A minibinder against a DUF4404 domain-containing protein

The surface covered by this binder was mostly helical, with small polar and hydrophobic side chains bordered by charged residues and loops. It belonged to a DUF4404 domain-containing protein from a Chthoniobacterales bacterium, and the sequence used may be just one domain. All structures and binding effects described here were computed, not measured.

Target sequence: MRSIRRTEARSPTTMIEDRIEVIESTLVQAQNIPGDRKAELLKLVAELRSEVRKLAETHRDEASSIASFAEVSAHEVSRSQKNTQLAETALHGLHLSVQGLEESHPVIVGIVNRFATALSNMGL

Starting binder, 91 residues: SEAAEAAANTPAGRERARRILKLAEELAESPDLSLEYKALFYYNLAVLAPSKEVKEKVAEYAQRLIEEAEDEEEKEFLREYYKRIQKAVNQ

This is the structural model for those sequences.
Amino acid sequence: MRSIRRTEARSPTTMIEDRIEVIESTLVQAQNIPGDRKAELLKLVAELRSEVRKLAETHRDEASSIASFAEVSAHEVSRSQKNTQLAETALHGLHLSVQGLEESHPVIVGIVNRFATALSNMGL
Amino acid sequence: SEAAEAAANTPAGRERARRILKLAEELAESPDLSLEYKALFYYNLAVLAPSKEVKEKVAEYAQRLIEEAEDEEEKEFLREYYKRIQKAVNQ
């Protein structure tokens, strides 16, 4: 509950921003992430926020999918007691969320791929 | 939404929607995914690949989340939050 009370939704765009803010908070609060990995992930979240906002102007549903799978991925990888299958499923959904955007939106695809790789490198 | 429904009606869109729904079902069946994330995830699926089944899941998980909330202040917040979400999904 704490994760959504700070970012109370008022519009569809605000709801995507709410998801990105939850990702950031999850990573900040994670106790199992070394500080240098945490800094890398937070930098990618800032890039993700910027590109998801742009994508949402013309591809709102895709932007929502990216934000949703990124949030679940971050949460499941950040748990002290990981469920590897669940984390891998969430990351697979994140990759699917950018499928088909490689030619039209290469920047967000690159950021999502780097974010997913960084999460995977945390010991999946 | 109308854009998500139009995209879902192409061969490529139908295949993408099927894969996403299958992953959503796998996540929803996991005992380790919290109810809050299940509800959030089904809301985004209702936007991406709307169907009666997915929209019913949004309502189901929202109701369960409200019922499991720790106190009445949280329940009221969740009722208002998911009321706005369900209105948006059902347009």

Each mutant was built on and compared with the reference, the best design up to that point. All substitutions were in the binder.

1. Changing phenylalanine 41 to methionine, asparagine 44 to aspartate and alanine 88 to glutamate gave a complex that seemed more tightly bound in the model. In helix 3, Met41 kept the packing on target Phe69 and added Ser68, while Asp44 extended its reach from target Ser68 to Ser65. In helix 5, Glu88 formed a salt bridge with target Arg60, where alanine had made no steady contact. Any of these gains could have contributed, and all three substitutions were carried forward.

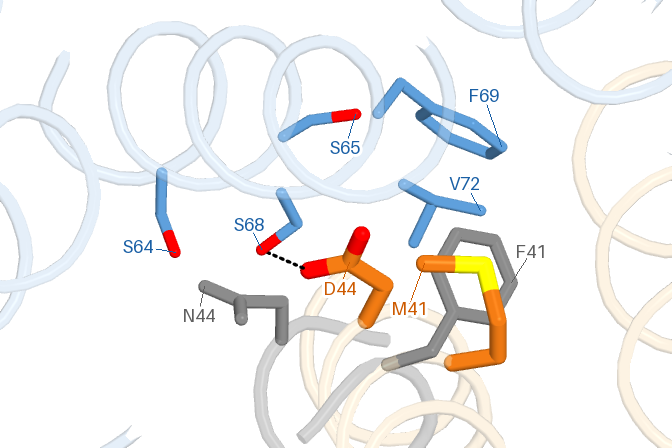
Phenylalanine 41 to methionine and asparagine 44 to aspartate near target Ser65, Ser68 and Phe69, with old side chains gray, new ones orange and target residues blue. Only one of the repeated predictions is pictured each time, with dashes for its possible hydrogen bonds; the text counts only contacts that most of the models share.

2. The mutant with leucine 23 to glutamine, leucine 27 to asparagine and leucine 40 to tryptophan showed greatly reduced predicted binding and could not be placed reliably on the target. In helix 2, Leu23 had covered target Thr89, His92 and Leu96, and Leu27 target Phe69, Leu86, Thr89 and Ala90. Leu40, in helix 3, had rested on target Arg19 and Ser68. Amides probably suited the largely hydrophobic patch poorly, and tryptophan may have been too bulky. The reference stood.

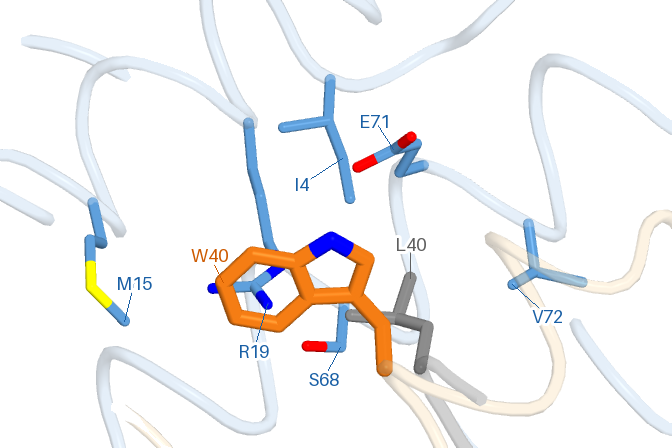
Leucine 40 to tryptophan, laid onto the reference pose, near target Arg19, Ser68 and Glu71.

3. With glutamate 73 to tryptophan, the mutant was predicted to perform on par with the reference. This helix 5 glutamate had only grazed target Arg6, and the indole lay against target Ile4 instead. Extra hydrophobic contact at this edge apparently counted for little, and it was not kept.

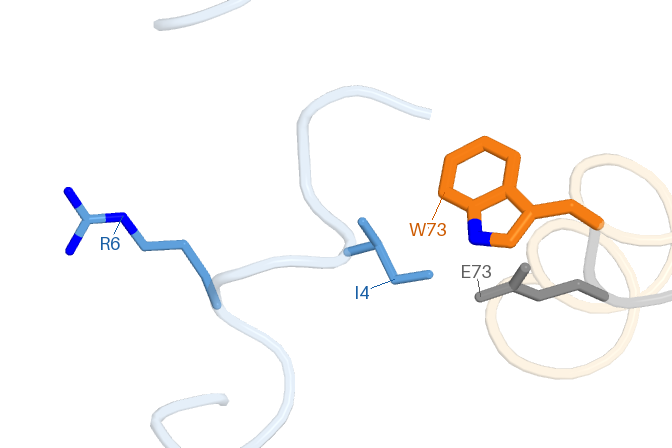
Glutamate 73 to tryptophan beside target Ile4 and Arg6.

4. Applied to the reference, alanine 4 to glutamate and leucine 27 to isoleucine disfavored computed binding. Ala4, in helix 1, had only brushed target Asp61, whereas Glu4 packed against target His59 and hydrogen-bonded to it. Ile27 kept all of the leucine's partners, but binder Leu33 lost target Leu86 and binder Met41 lost target Ser68. With contacts both gained and lost, the cause was unclear. Neither substitution was kept.

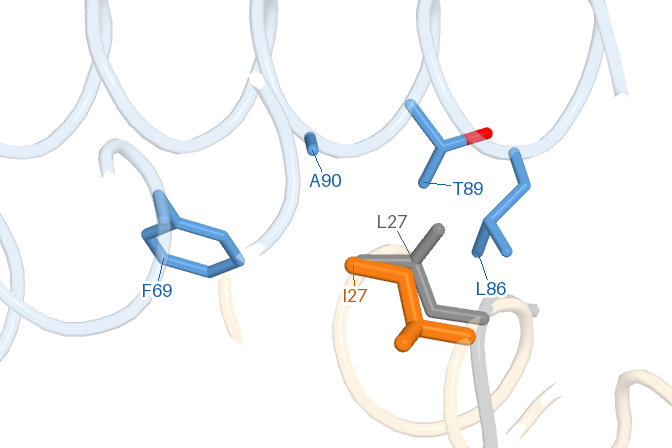
Leucine 27 to isoleucine among target Phe69, Leu86, Thr89 and Ala90.

5. With isoleucine 20 to leucine, the modelled complex seemed more tightly bound. From helix 2, the isoleucine had touched target Phe69 and Leu96. Leucine kept both and also reached Gly93 and Ser97, while binder Met41 gained target Val72. Moving the branch one carbon outward probably let the side chain fill the space over the glycine. This became the reference.

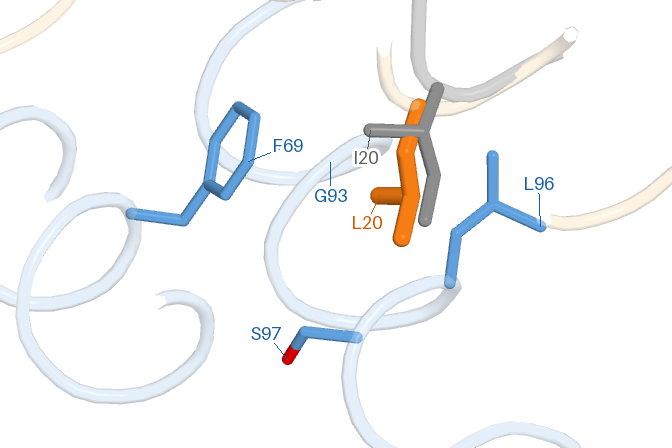
Isoleucine 20 to leucine among target Phe69, Gly93, Leu96 and Ser97.

6. The mutant with alanine 17 to leucine, lysine 22 to arginine and aspartate 32 to glutamate showed improved predicted binding. Positions 17 and 22, in helix 2, had no steady target contact before or after. In the following loop, Glu32 kept the hydrogen bond to target Asn83 but lost the aspartate's salt bridge and backbone hydrogen bond with target Arg79. Binder Leu48 gained packing on target Ser65, but other contacts disappeared, so the interface did not readily explain the gain. All three were carried forward.

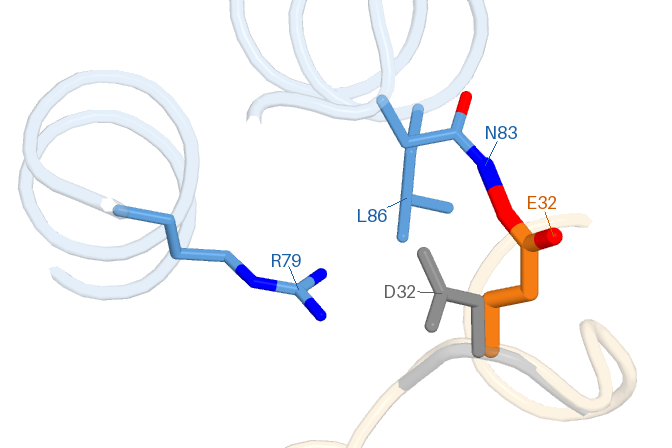
Aspartate 32 to glutamate near target Arg79, Asn83 and Leu86.

7. With leucine 40 to aspartate and leucine 48 to asparagine, the mutant was predicted to perform far worse than the reference, and its position on the target was uncertain. Along helix 3, Leu40 had packed on target Arg19, Ser68 and Glu71, and Leu48 on target Ser65. Shorter polar side chains would cover less of that surface, and Asp40 would bring a negative charge near target Glu71. Either substitution could have been responsible, and both were dropped.

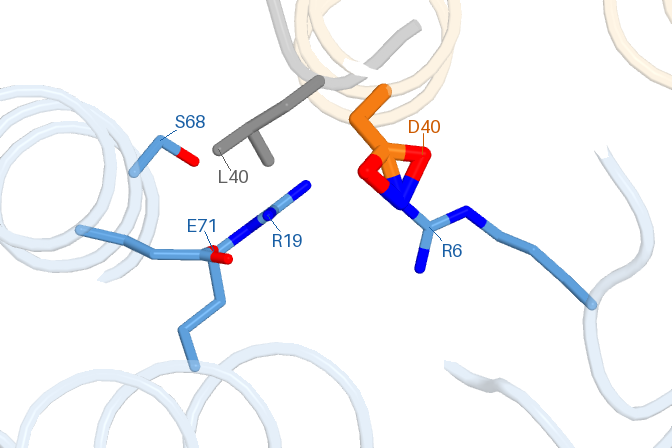
Leucine 40 to aspartate near target Arg19, Ser68 and Glu71.

8. Together, tyrosine 37 to valine, methionine 41 to glycine and glutamate 88 to tyrosine strongly disfavored predicted binding, leaving no dependable model of the complex. Tyr37, in helix 3, had hydrogen-bonded to target Glu71 and lain across Glu71, Val72 and His75, while Met41 had covered target Ser68, Phe69 and Val72. Shortening both presumably hollowed out the interface, glycine may have weakened the helix, and Tyr88 could not form the salt bridge with target Arg60. None was kept.

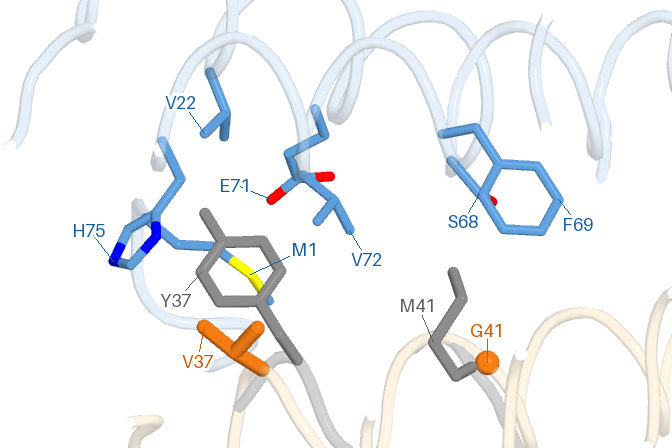
Tyrosine 37 to valine and methionine 41 to glycine near target Phe69, Glu71, Val72 and His75.

9. With leucine 33 to phenylalanine, the predicted complex seemed much more loosely bound. From the loop before helix 3, the leucine had packed on target Glu76 and Leu86. The ring kept Glu76 but exchanged Leu86 for Val72. Despite a few gains elsewhere, this single substitution was costly, suggesting that a broad, flat side chain fitted this spot poorly. Leucine stayed.

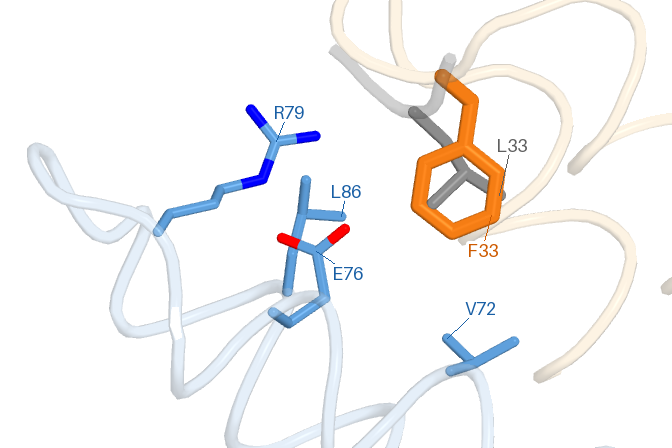
Leucine 33 to phenylalanine among target Val72, Glu76 and Leu86.

10. The mutant with glutamate 36 to isoleucine and glutamate 74 to aspartate showed sharply reduced predicted binding, with no well-defined placement. Glu36, in helix 3, had sat close to the like charge of target Glu71, and Glu74, in helix 5, had only skimmed target Arg2. Removing a repulsion might have been expected to help, so the contacts did not explain this result. Both glutamates stayed.

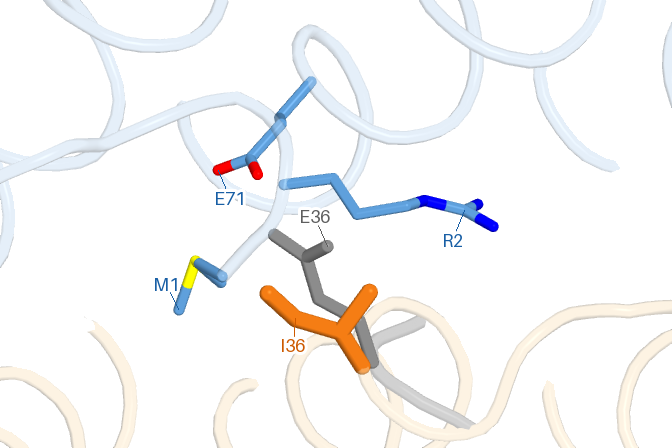
Glutamate 36 to isoleucine, laid onto the reference pose, near target Met1, Arg2 and Glu71.

11. With serine 30 to alanine and glutamate 68 to proline, the mutant was predicted to perform better than the reference. Both positions lay in binder loops. Ala30, like the serine, only grazed target Leu86, and position 68 had no steady contact in either form. Binder Leu23 even lost target Thr89, and binder Glu32 its hydrogen bond to target Asn83. Proline may have stiffened its loop, but the contacts offered no explanation. Both were carried forward.

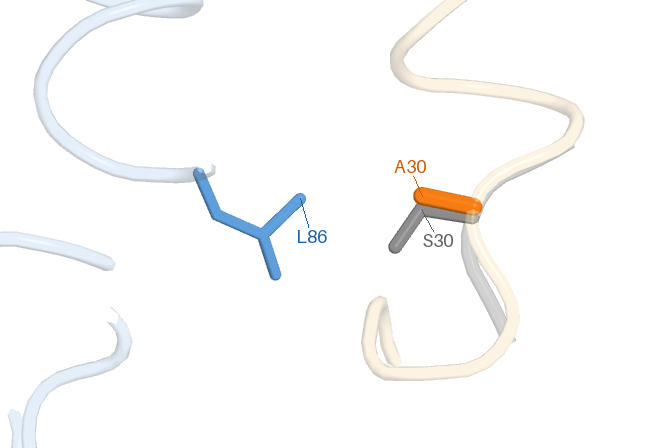
Serine 30 to alanine beside target Leu86.

12. Applied to the reference, alanine 4 to serine was essentially neutral for computed binding. The alanine had by now been resting on target His59, and the serine hydrogen-bonded to target Glu62 instead. Trading a small packing contact for a polar one apparently brought no net benefit, and alanine stayed.

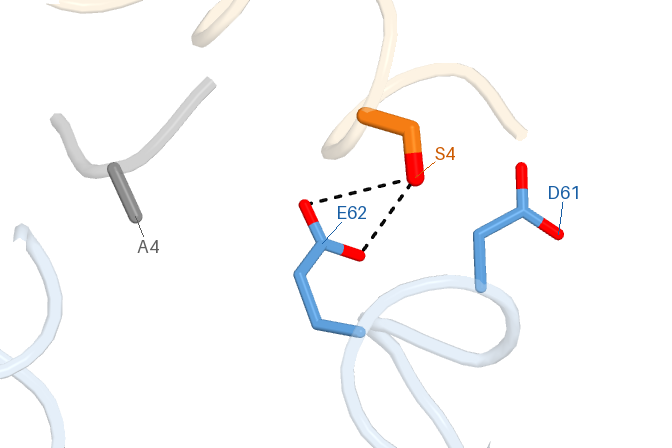
Alanine 4 to serine, with the old binder laid onto the new pose, near target Asp61 and Glu62.

13. With leucine 20 to isoleucine, glutamate 32 to aspartate and tyrosine 37 to phenylalanine, the predicted complex seemed far more loosely bound and its geometry was uncertain. The first reversed the helpful substitution over target Gly93, and the second altered a residue only marginally touching target Arg79, Asn83 and Leu86. Both restored residues present in earlier plausible complexes, which cast suspicion on losing the Tyr37 hydroxyl and its hydrogen bond to target Glu71. That change was never tested alone, however. The reference stood.

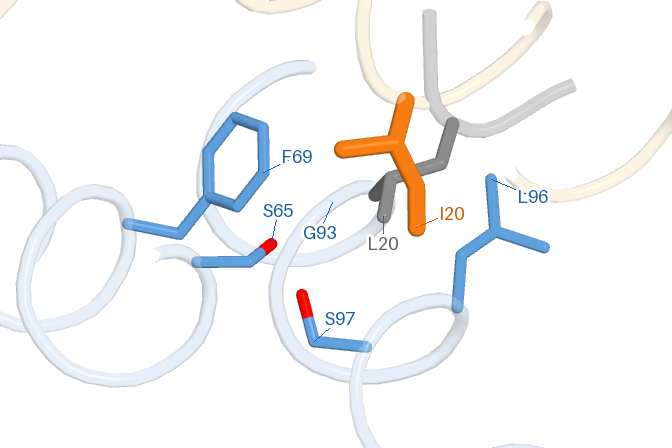
Leucine 20 to isoleucine near target Phe69, Gly93, Leu96 and Ser97.

14. The mutant with leucine 20 to glutamine, leucine 27 to isoleucine and arginine 84 to serine showed much weaker predicted binding. Gln20 hydrogen-bonded to target Ser65 and still touched Ser97, but abandoned Phe69, Gly93 and Leu96. Ile27 kept its partners and added target Leu86. In helix 5, Arg84 had formed a salt bridge with target Asp18, hydrogen-bonded to the Thr13 backbone and packed on Met15, whereas serine touched only target Arg10. The losses at 20 and 84 were the likeliest causes, and nothing was kept.

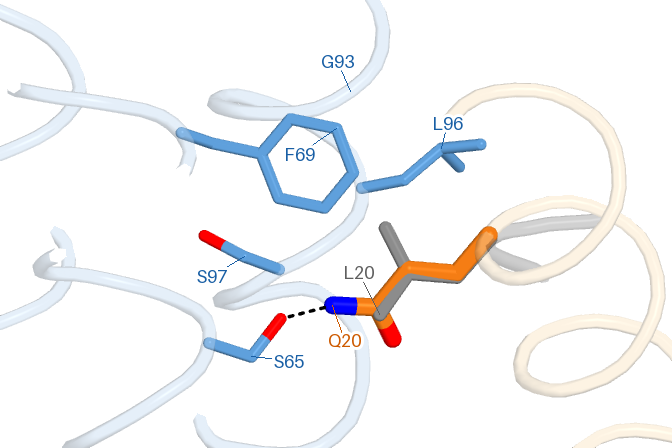
Leucine 20 to glutamine among target Ser65, Phe69, Gly93, Leu96 and Ser97.

15. With serine 1 to tyrosine, alanine 4 to histidine and leucine 40 to phenylalanine, the mutant was predicted to perform far worse than the reference. Tyr1 lost the serine's contact with target Thr58, while His4 left target His59 to hydrogen-bond with Asp61 and Glu62. Phe40 kept target Glu71 but exchanged Arg19 and Ser68 for Val22. Binder Tyr43 and Leu48 also lost their contacts with target Ser64 and Ser65, respectively, so the ring may have displaced helix 3. All three were dropped.

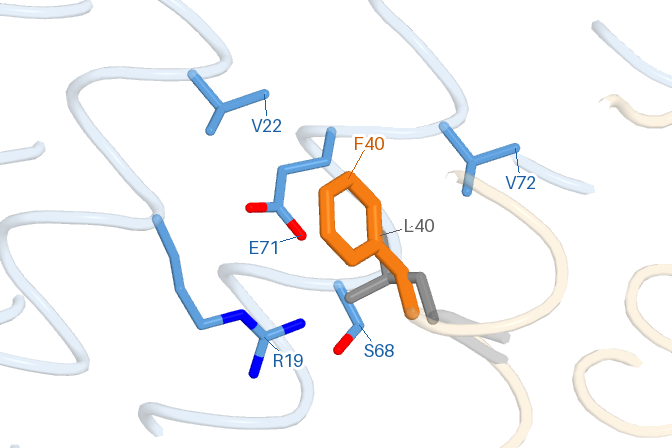
Leucine 40 to phenylalanine among target Arg19, Val22, Ser68 and Glu71.

16. Applied to the reference, glutamate 26 to glutamine left predicted binding about the same. The helix 2 glutamate had leaned on target Thr89, and the glutamine made no steady contact. Neither the charge nor that contact appeared important, and the reference was retained.

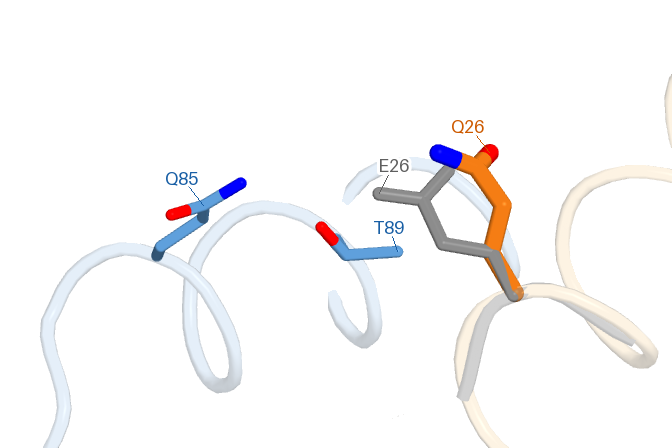
Glutamate 26 to glutamine near target Gln85 and Thr89.

The best design was mutant 11, which also carried the substitutions of mutants 1, 5 and 6. It was predicted to bind far better than the starting design, with a confidently modelled interface.

Final binder: SEAAEAAANTPAGRERLRRLLRLAEELAEAPELSLEYKALMYYDLAVLAPSKEVKEKVAEYAQRLIEPAEDEEEKEFLREYYKRIQKEVNQ

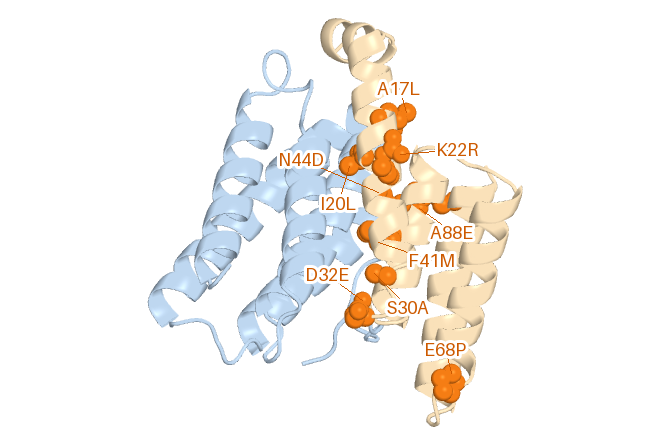
The whole final complex, with the target pale blue, the binder pale orange and side chains that differ from the start shown as orange spheres.

The predictions favored aliphatic side chains over the target patch formed by Phe69, Leu86, Ala90, Gly93 and Leu96. The clearest preferences, from single substitutions, were for binder Leu20 over isoleucine and Leu33 over phenylalanine. Leu23 and Leu27 completed this cover. Along target residues 64 to 75, the favored binder had Tyr37 with its hydroxyl on target Glu71, followed by Leu40, Met41, Asp44 and Leu48. Helix 5 added Phe77, Tyr81 and Ile85, never varied, around target Ile4 and Met15, with Arg84 and Glu88 paired to target Asp18 and Arg60.

The models argued against polar replacements for the interface leucines, aromatic or acidic residues at binder position 40, and shortening Tyr37, Met41 or Arg84, although all of that evidence came from combined substitutions. Single changes at binder positions 4, 26 and 73 made little predicted difference, so an extra contact at the rim appeared to matter less than a close fit over the hydrophobic patch.